Interviewer: The target is the RNA 2',3'-cyclic phosphodiesterase from Ignavibacteriota, possibly one domain of it.
Target sequence: MRQSNRSTHRAFYALTFPRSTEAAIANVIAELCPHDNKIVRWTPERNLHVTLRFLGELPTNIFREARQVMKQTELPHTCHLHFKGINGLPSLSRPNVIVLDLEGVTEEDQTQIASLQLLTESFAQTIGLKQEERAFRPHVTLGRVRRDQQISESLRSAIKNLHIVIPEVEIRDLVLIESFLSREGAEYRIAEKCSLSW
Starting binder, a nanobody, numbered sequentially along its chain: QVQLVESGGGLVQAGDSLRLSCAASGLTFSDLHMGWFRQAPGREREFVASISKSGRPTYGTDSVKGRFAISRDNAKNTMYLQMNSLKPEDTAVYYCAAKYTDPRGLVSEYWGQGTQVTVSS

Predicted complex (target, then binder):
Amino acid sequence: MRQSNRSTHRAFYALTFPRSTEAAIANVIAELCPHDNKIVRWTPERNLHVTLRFLGELPTNIFREARQVMKQTELPHTCHLHFKGINGLPSLSRPNVIVLDLEGVTEEDQTQIASLQLLTESFAQTIGLKQEERAFRPHVTLGRVRRDQQISESLRSAIKNLHIVIPEVEIRDLVLIESFLSREGAEYRIAEKCSLSW
Amino acid sequence: QVQLVESGGGLVQAGDSLRLSCAASGLTFSDLHMGWFRQAPGREREFVASISKSGRPTYGTDSVKGRFAISRDNAKNTMYLQMNSLKPEDTAVYYCAAKYTDPRGLVSEYWGQGTQVTVSS
Repeated sequence: MRQSNRSTHRAFYALTFPRSTEAAIANVIAELCPHDNKIVRWTPERNLHVTLRFLGELPTNIFREARQVMKQTELPHTCHLHFKGINGLPSLSRPNVIVLDLEGVTEEDQTQIASLQLLTESFAQTIGLKQEERAFRPHVTLGRVRRDQQISESLRSAIKNLHIVIPEVEIRDLVLIESFLSREGAEYRIAEKCSLSW
Repeated sequence: QVQLVESGGGLVQAGDSLRLSCAASGLTFSDLHMGWFRQAPGREREFVASISKSGRPTYGTDSVKGRFAISRDNAKNTMYLQMNSLKPEDTAVYYCAAKYTDPRGLVSEYWGQGTQVTVSS
């Protein structure tokens, strides 16, 4: 029996948060967890992020190109985001995913996050991927509902009633994240990190 | 063709104030994210301050925070750096810089030629 080496990389472009922001979001998850009947797989604190562009499974040579294009491109300046509230996708009545919505603090910030997402779309096209058809909605995945399960009324009520007090955040980095399968879900590694400074 | 032209540099004594200006042309000024950098002989270029399109400032090191103030006047297509309580360590060539991010997220970066600031003791 020969061992095989990994020949593909599951990857996406994303934004990450400072530790203080990760901790604040984890506290929101901790407020929701008691209302869950163990049917939500909650996102570990270290995995909190905003996905800009999913790249799927990439051959190693294409994954290398995904790293290079972001390193070789002048990146936009930083922006500030604020947290809007908790929702369910596709809807709160029957969610598959529990999310925390974000948007730009100012109109400039909103334009900036949209431009940054479009830049990662251009990176994806440069490496040969088809254009993403979904509209960009910046959010953090707080948890995923297990297949064929519905959240409790207690959890739905907690989501509706929870008052979010998370300070606004400055986005300072663009990252390329590689994901790996594990028994407990995806594990993430930062394959490349580029600053959005000045 | 974007052009950035710095002015207001010169020789001053420690403790003096100086105002640098950067006049921009060739693009709509209100679309530019603007900044100041400096480079002393034998040192790497250092970020001093930036100002967003809407006027939000960011400062580099603690040594300039509180002494320097960045501002912009979109009606005059000009960015300013007010430098107070100048020290000999502030001696450098000061560069104006601008970033334009188009709607697709592509960035263009522009630099001025620099203006000398010399602070004697």
The structures and the binding effects discussed here are plausible, but all of them are computed predictions, not measurements. The first variant has two mutations, arginine in place of Lys53 in CDR2 and asparagine in place of Asp102 in CDR3. What do the old residues do?

Designer: The backbone of the binder's Lys53 hydrogen-bonds to the target's Glu108, and its side chain lies against that same residue. Asp102 only grazes the target's Ser115. With both mutations in place, the variant is predicted to bind better, so both carry forward into the baseline. The listed contacts don't change: Arg53 repeats what Lys53 did, and Asn102 still only grazes Ser115. Arginine keeps the positive charge beside an acidic residue, which probably suits this spot, but the contacts don't explain the gain or show which mutation matters more.

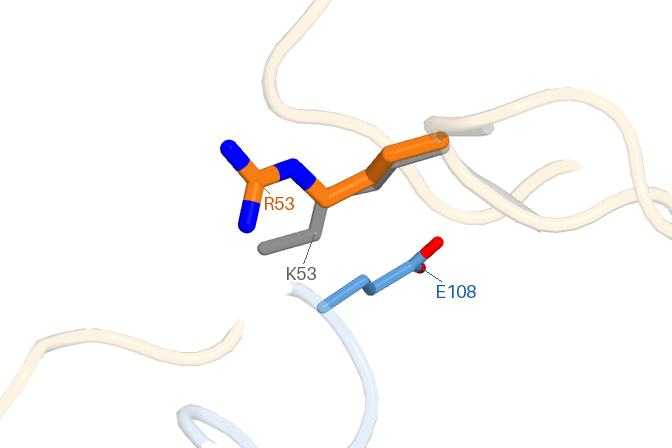
Close-up of arginine in place of Lys53, with the old side chain in gray, the new one in orange and the target's Glu108 in blue. Each close-up shows one of several predicted models, with close polar atoms joined by dashes; some don't hold up in repeat predictions, and the text doesn't count them.

Interviewer: Next, two changes in CDR2: glycine in place of Ser52 and phenylalanine in place of Ser54.

Designer: Both serines face the target's Glu108. Ser52 hydrogen-bonds to it through its side chain, and Ser54 does so through both backbone and side chain. This variant is computed to be strongly unfavorable, and the baseline stays as it was. The model doesn't settle on a reliable pose, so there are no new contacts to read. A likely reason is that glycine and phenylalanine both lack a polar side chain to offer the glutamate, though the pair can't be separated here.

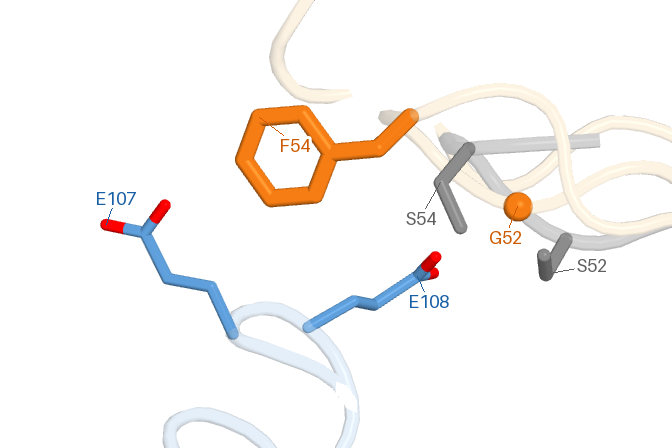
Close-up of phenylalanine in place of Ser54 and glycine in place of Ser52, near the target's Glu107 and Glu108.

Interviewer: Now CDR3, with leucine in place of Ala97. What is Ala97 next to?

Designer: It sits against the target's Trp198, a large aromatic residue. With leucine there, predicted affinity falls sharply, and alanine stays in the baseline. Leu97 still touches Trp198, and Arg53 even gains a salt bridge with Glu108. But the binder's Glu109 loses its hydrogen bond to Trp198. Leucine is nonpolar like alanine, so its greater bulk is the likelier problem.

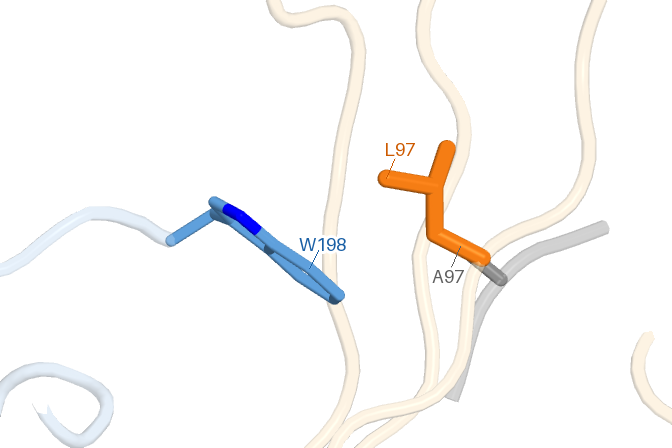
Close-up of leucine in place of Ala97, beside the target's Trp198.

Interviewer: Back to position 54, this time with a single mutation: lysine in place of Ser54. The neighbor is a glutamate, so a positive charge sounds reasonable.

Designer: It does on paper. The serine it replaces makes the two hydrogen bonds to Glu108, one from the backbone and one from the side chain. Even so, the lysine variant ranks far worse than the baseline, which is unchanged. Once again the predicted pose is too uncertain to interpret. Opposite charge alone doesn't seem to be enough here, and lysine's length may be what counts against it.

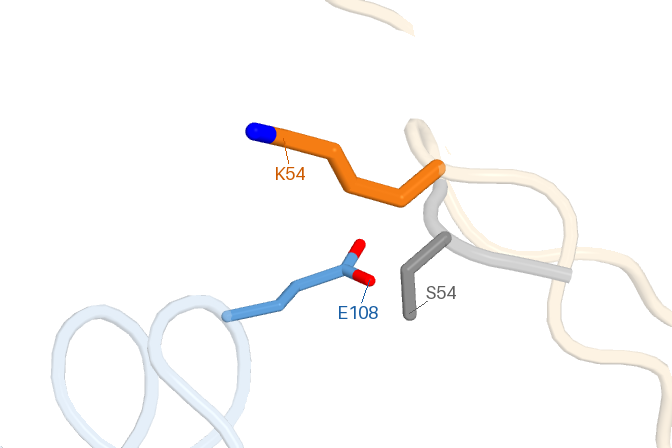
Close-up of lysine in place of Ser54, near the target's Glu108.

Interviewer: What about glycine in place of Arg56, also in CDR2?

Designer: Arg56 is a busy residue. It hydrogen-bonds to the target's His80, lies against it, and forms a salt bridge with Asp109. The glycine variant comes out far behind in the prediction, so Arg56 stays. Gly56 has no lasting contact with the target, and the disturbance spreads: Ser54 loses both hydrogen bonds to Glu108, and Thr101 no longer touches Pro76. Arg53 picks up a salt bridge with Glu108, and Glu109 now rests against Glu74, but neither seems to compensate. Glycine has no side chain to replace the arginine's charge or reach.

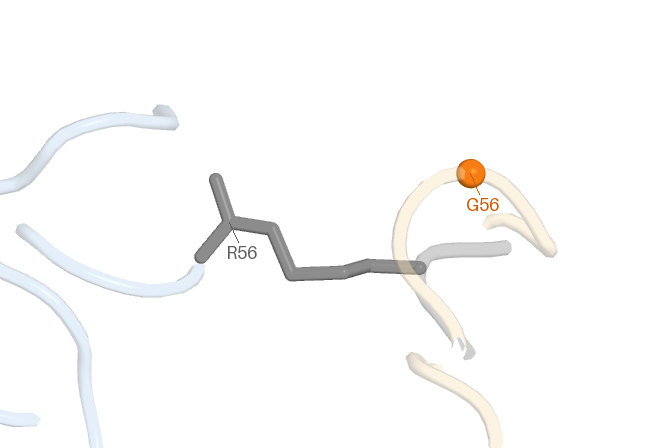
Close-up of glycine in place of Arg56, with the old binder laid onto the new pose and no target residue close enough to be drawn.

Interviewer: The next variant has lysine in place of Thr58, near the end of CDR2. Does the threonine do anything?

Designer: It has no lasting contact with the target. Putting lysine there is computed to be favorable, and the mutation joins the baseline. Lys58 forms a salt bridge with the target's Glu170. The likely reason is simple: a positive side chain now meets an acidic residue that position 58 had left unused.

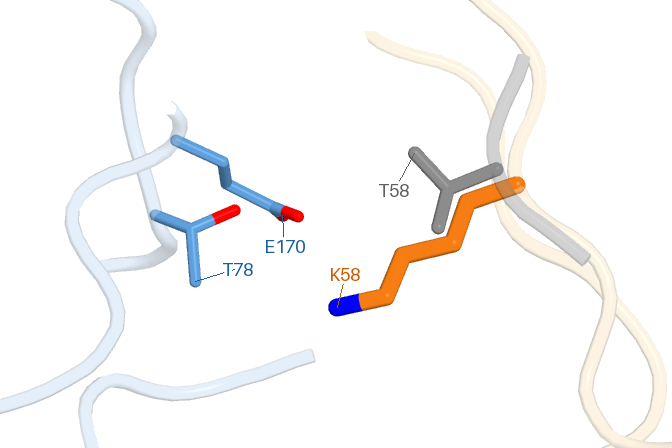
Close-up of lysine in place of Thr58, near the target's Thr78 and Glu170.

Interviewer: Then a pair: tyrosine in place of His33 in CDR1, and phenylalanine in place of Ser54.

Designer: His33 touches the target's His77 and Trp198, and its side chain hydrogen-bonds to the backbone of Trp198. Ser54 still makes its two hydrogen bonds to Glu108. Together, the two mutations are predicted to bind much worse, and neither is kept. Tyr33 reproduces every contact of His33. Phe54 lies against Glu108 but makes no hydrogen bond to it. Nearby, Arg53 loses its packing against Glu108, Arg56 its packing against His80, and Thr101 its contact with Pro76, while Lys99 gains a hydrogen bond to the backbone of Leu75. Trading a polar serine for a greasy ring beside a glutamate is the likelier culprit, but tyrosine isn't tested alone.

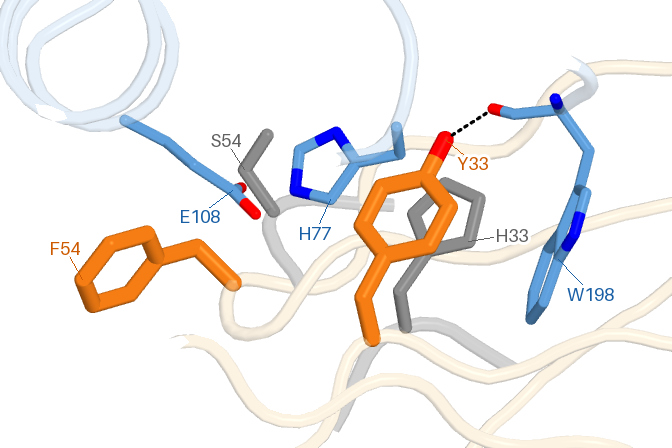
Close-up of tyrosine in place of His33 and phenylalanine in place of Ser54, with the target's His77, Glu108 and Trp198.

Interviewer: Position 97 again, now with proline in place of Ala97.

Designer: The alanine's role is still its contact with Trp198. With proline, predicted affinity is essentially unchanged, so the baseline keeps alanine. Pro97 touches Trp198 just as Ala97 does. Proline is nonpolar and fairly compact, which may be why the site accepts it.

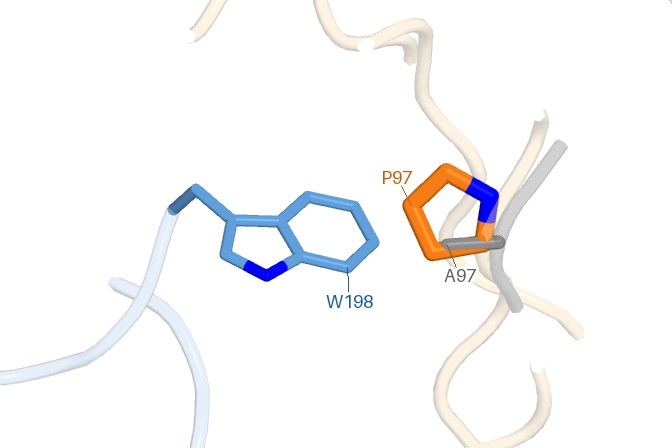
Close-up of proline in place of Ala97, beside the target's Trp198.

Interviewer: The following variant combines threonine in place of Ser52 with methionine in place of Lys99 in CDR3. Doesn't that give up a charge?

Designer: It does. In the baseline, Lys99 forms a salt bridge with the target's Glu74, hydrogen-bonds to Ser197, and lies against Ser197 and Trp198. Ser52 hydrogen-bonds to Glu108. Despite the lost charge, the double variant ranks better and becomes the new baseline. Thr52 keeps the hydrogen bond to Glu108, while Met99 spreads over Pro76, His77, Ser197 and Trp198. Arg56 loses its salt bridge with Asp109 in this model. Wider nonpolar contact may outweigh the lost charge pairing, but the two mutations come together, so the credit is shared.

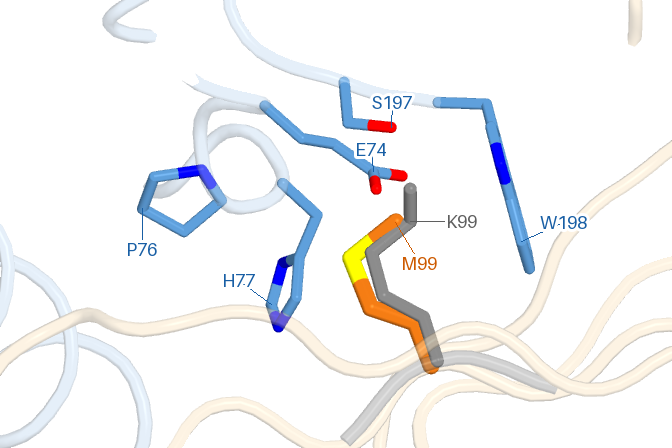
Close-up of methionine in place of Lys99, among the target's Glu74, Pro76, His77, Ser197 and Trp198.

Interviewer: Lysine in place of Arg56 would at least keep the positive charge. How does that one do?

Designer: In the current baseline, Arg56 hydrogen-bonds to His80, lies against it, and forms a salt bridge with Glu168. The lysine variant is computed to be strongly unfavorable, and arginine stays. Lys56 does little more than brush His80, and the backbone of Pro103 loses a hydrogen bond to Ser115. Charge alone evidently doesn't satisfy the model here. Arginine's larger, flat charged group can make more contacts at once, which probably matters.

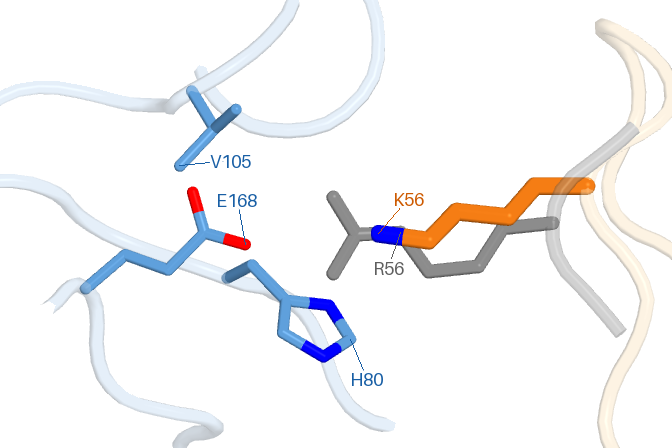
Close-up of lysine in place of Arg56, near the target's His80, Val105 and Glu168.

Interviewer: Another pair: tryptophan in place of Ser54 and glycine in place of Ala97.

Designer: That changes the serine bonded to Glu108 and the alanine resting on Trp198. The variant comes out far behind in the prediction, and the baseline holds. No trustworthy pose emerges, so neither new residue has contacts worth describing. Tryptophan is large and mostly nonpolar, a poor match for serine's role, but the result can't say how much glycine contributes.

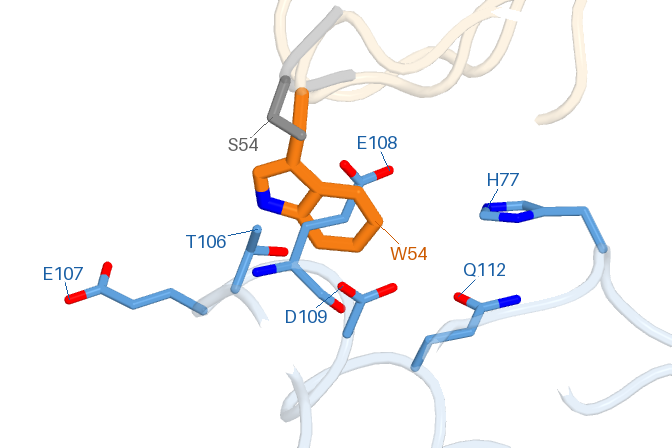
Close-up of tryptophan in place of Ser54, with the variant laid onto the earlier design's pose, near the target's His77, Thr106, Glu107, Glu108, Asp109 and Gln112.

Interviewer: Now arginine in place of Gly35, in CDR1.

Designer: Gly35 makes only slight contact with the target's Trp198. With arginine there, predicted affinity falls steeply, and glycine remains. The model again gives no dependable pose. The probable reason is size, since a long charged side chain replaces a residue that has none, close to the binder's contacts with Trp198.

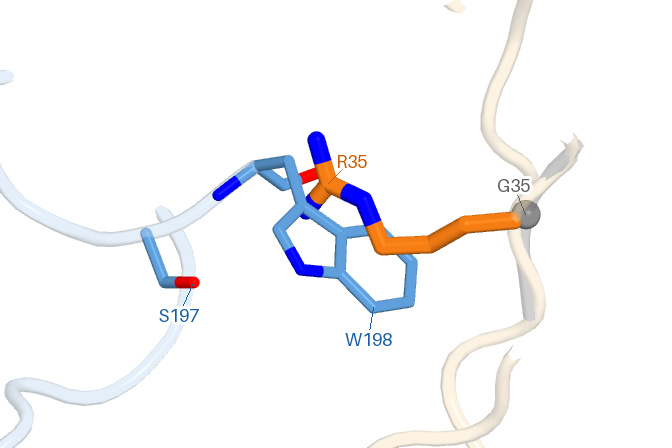
Close-up of arginine in place of Gly35, with the variant laid onto the earlier design's pose, near the target's Ser197 and Trp198.

Interviewer: And tyrosine in place of Ala97? An aromatic ring might like a tryptophan.

Designer: It might, and Ala97 offers Trp198 only a small surface. Yet the tyrosine variant is predicted to bind much worse, leaving the baseline alone. Its pose is too unsure to show whether the rings ever meet. As with leucine, bulk is the likely difficulty.

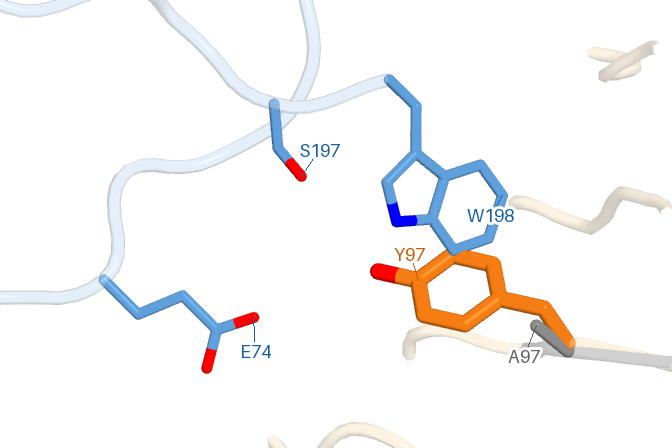
Close-up of tyrosine in place of Ala97, with the variant laid onto the earlier design's pose, near the target's Glu74, Ser197 and Trp198.

Interviewer: Position 54 once more, with leucine in place of Ser54.

Designer: Ser54 still holds Glu108 through backbone and side chain. Leucine ranks far worse, and serine stays. There is no reliable pose to examine, but a nonpolar side chain can't replace serine's hydrogen bond to the glutamate.

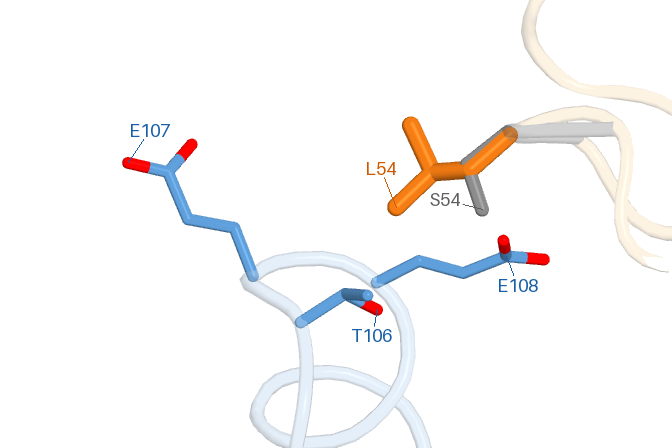
Close-up of leucine in place of Ser54, with the variant laid onto the earlier design's pose, near the target's Thr106, Glu107 and Glu108.

Interviewer: Next is valine in place of Leu106, in CDR3.

Designer: Leu106 just grazes the target's Leu119. The valine variant comes out ahead in the prediction, and the mutation is carried forward. Val106 has no lasting contact with the target, so the contacts don't explain the gain.

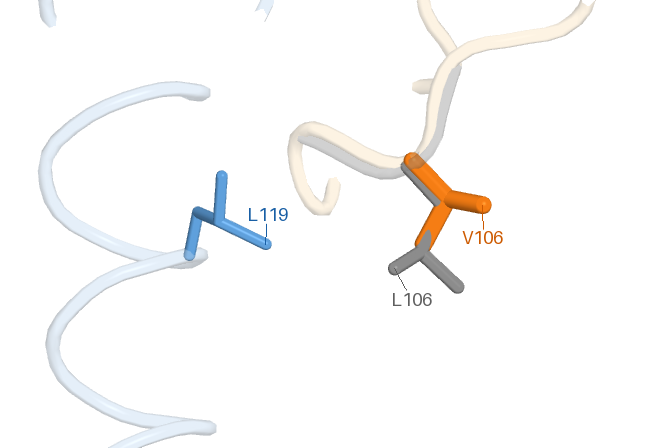
Close-up of valine in place of Leu106, near the target's Leu119.

Interviewer: So where does the design end up?

Designer: That valine variant is the overall best. It carries Thr52, Arg53, Lys58, Met99, Asn102 and Val106, and it ranks far better than the starting design in the prediction.
Best design: QVQLVESGGGLVQAGDSLRLSCAASGLTFSDLHMGWFRQAPGREREFVASITRSGRPKYGTDSVKGRFAISRDNAKNTMYLQMNSLKPEDTAVYYCAAMYTNPRGVVSEYWGQGTQVTVSS

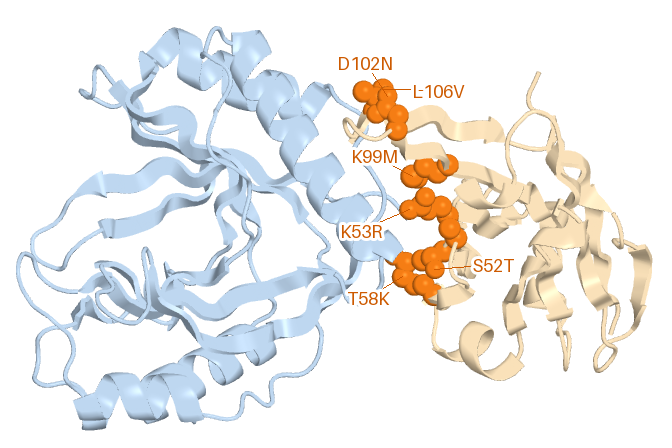
The whole complex, with the target in pale blue, the binder in pale orange, and the side chains that differ from the start shown as orange spheres.

Interviewer: What does this target want from a binder?

Designer: The predictions favor a binder that does two jobs. One is to surround Trp198. His33, Phe37, Phe47, Ser50, Ala97 and Met99 all touch it in the final model. Position 97 needs something compact: alanine and proline rank alike, leucine and tyrosine do badly, and glycine is never tested alone. Position 35 favors glycine over arginine. At position 99, a long nonpolar side chain looks useful, though methionine arrives together with Thr52.

The other job is to answer the acidic residues. Position 54 wants a small polar serine for Glu108, since lysine and leucine each fail alone and phenylalanine and tryptophan fail in pairs. Position 52 seems to want a hydroxyl group, as in serine or threonine. Position 56 wants arginine specifically, reaching His80, Asp109 and Glu168, and neither glycine nor lysine replaces it. Lysine at position 58 pairs with Glu170, the clearest single gain. Arginine at 53 looks suitable beside Glu108, but it is tested only together with Asn102.

What to avoid, then, is bulk at 97, a large or greasy side chain at 54, and the assumption that any positive charge near an acid will do.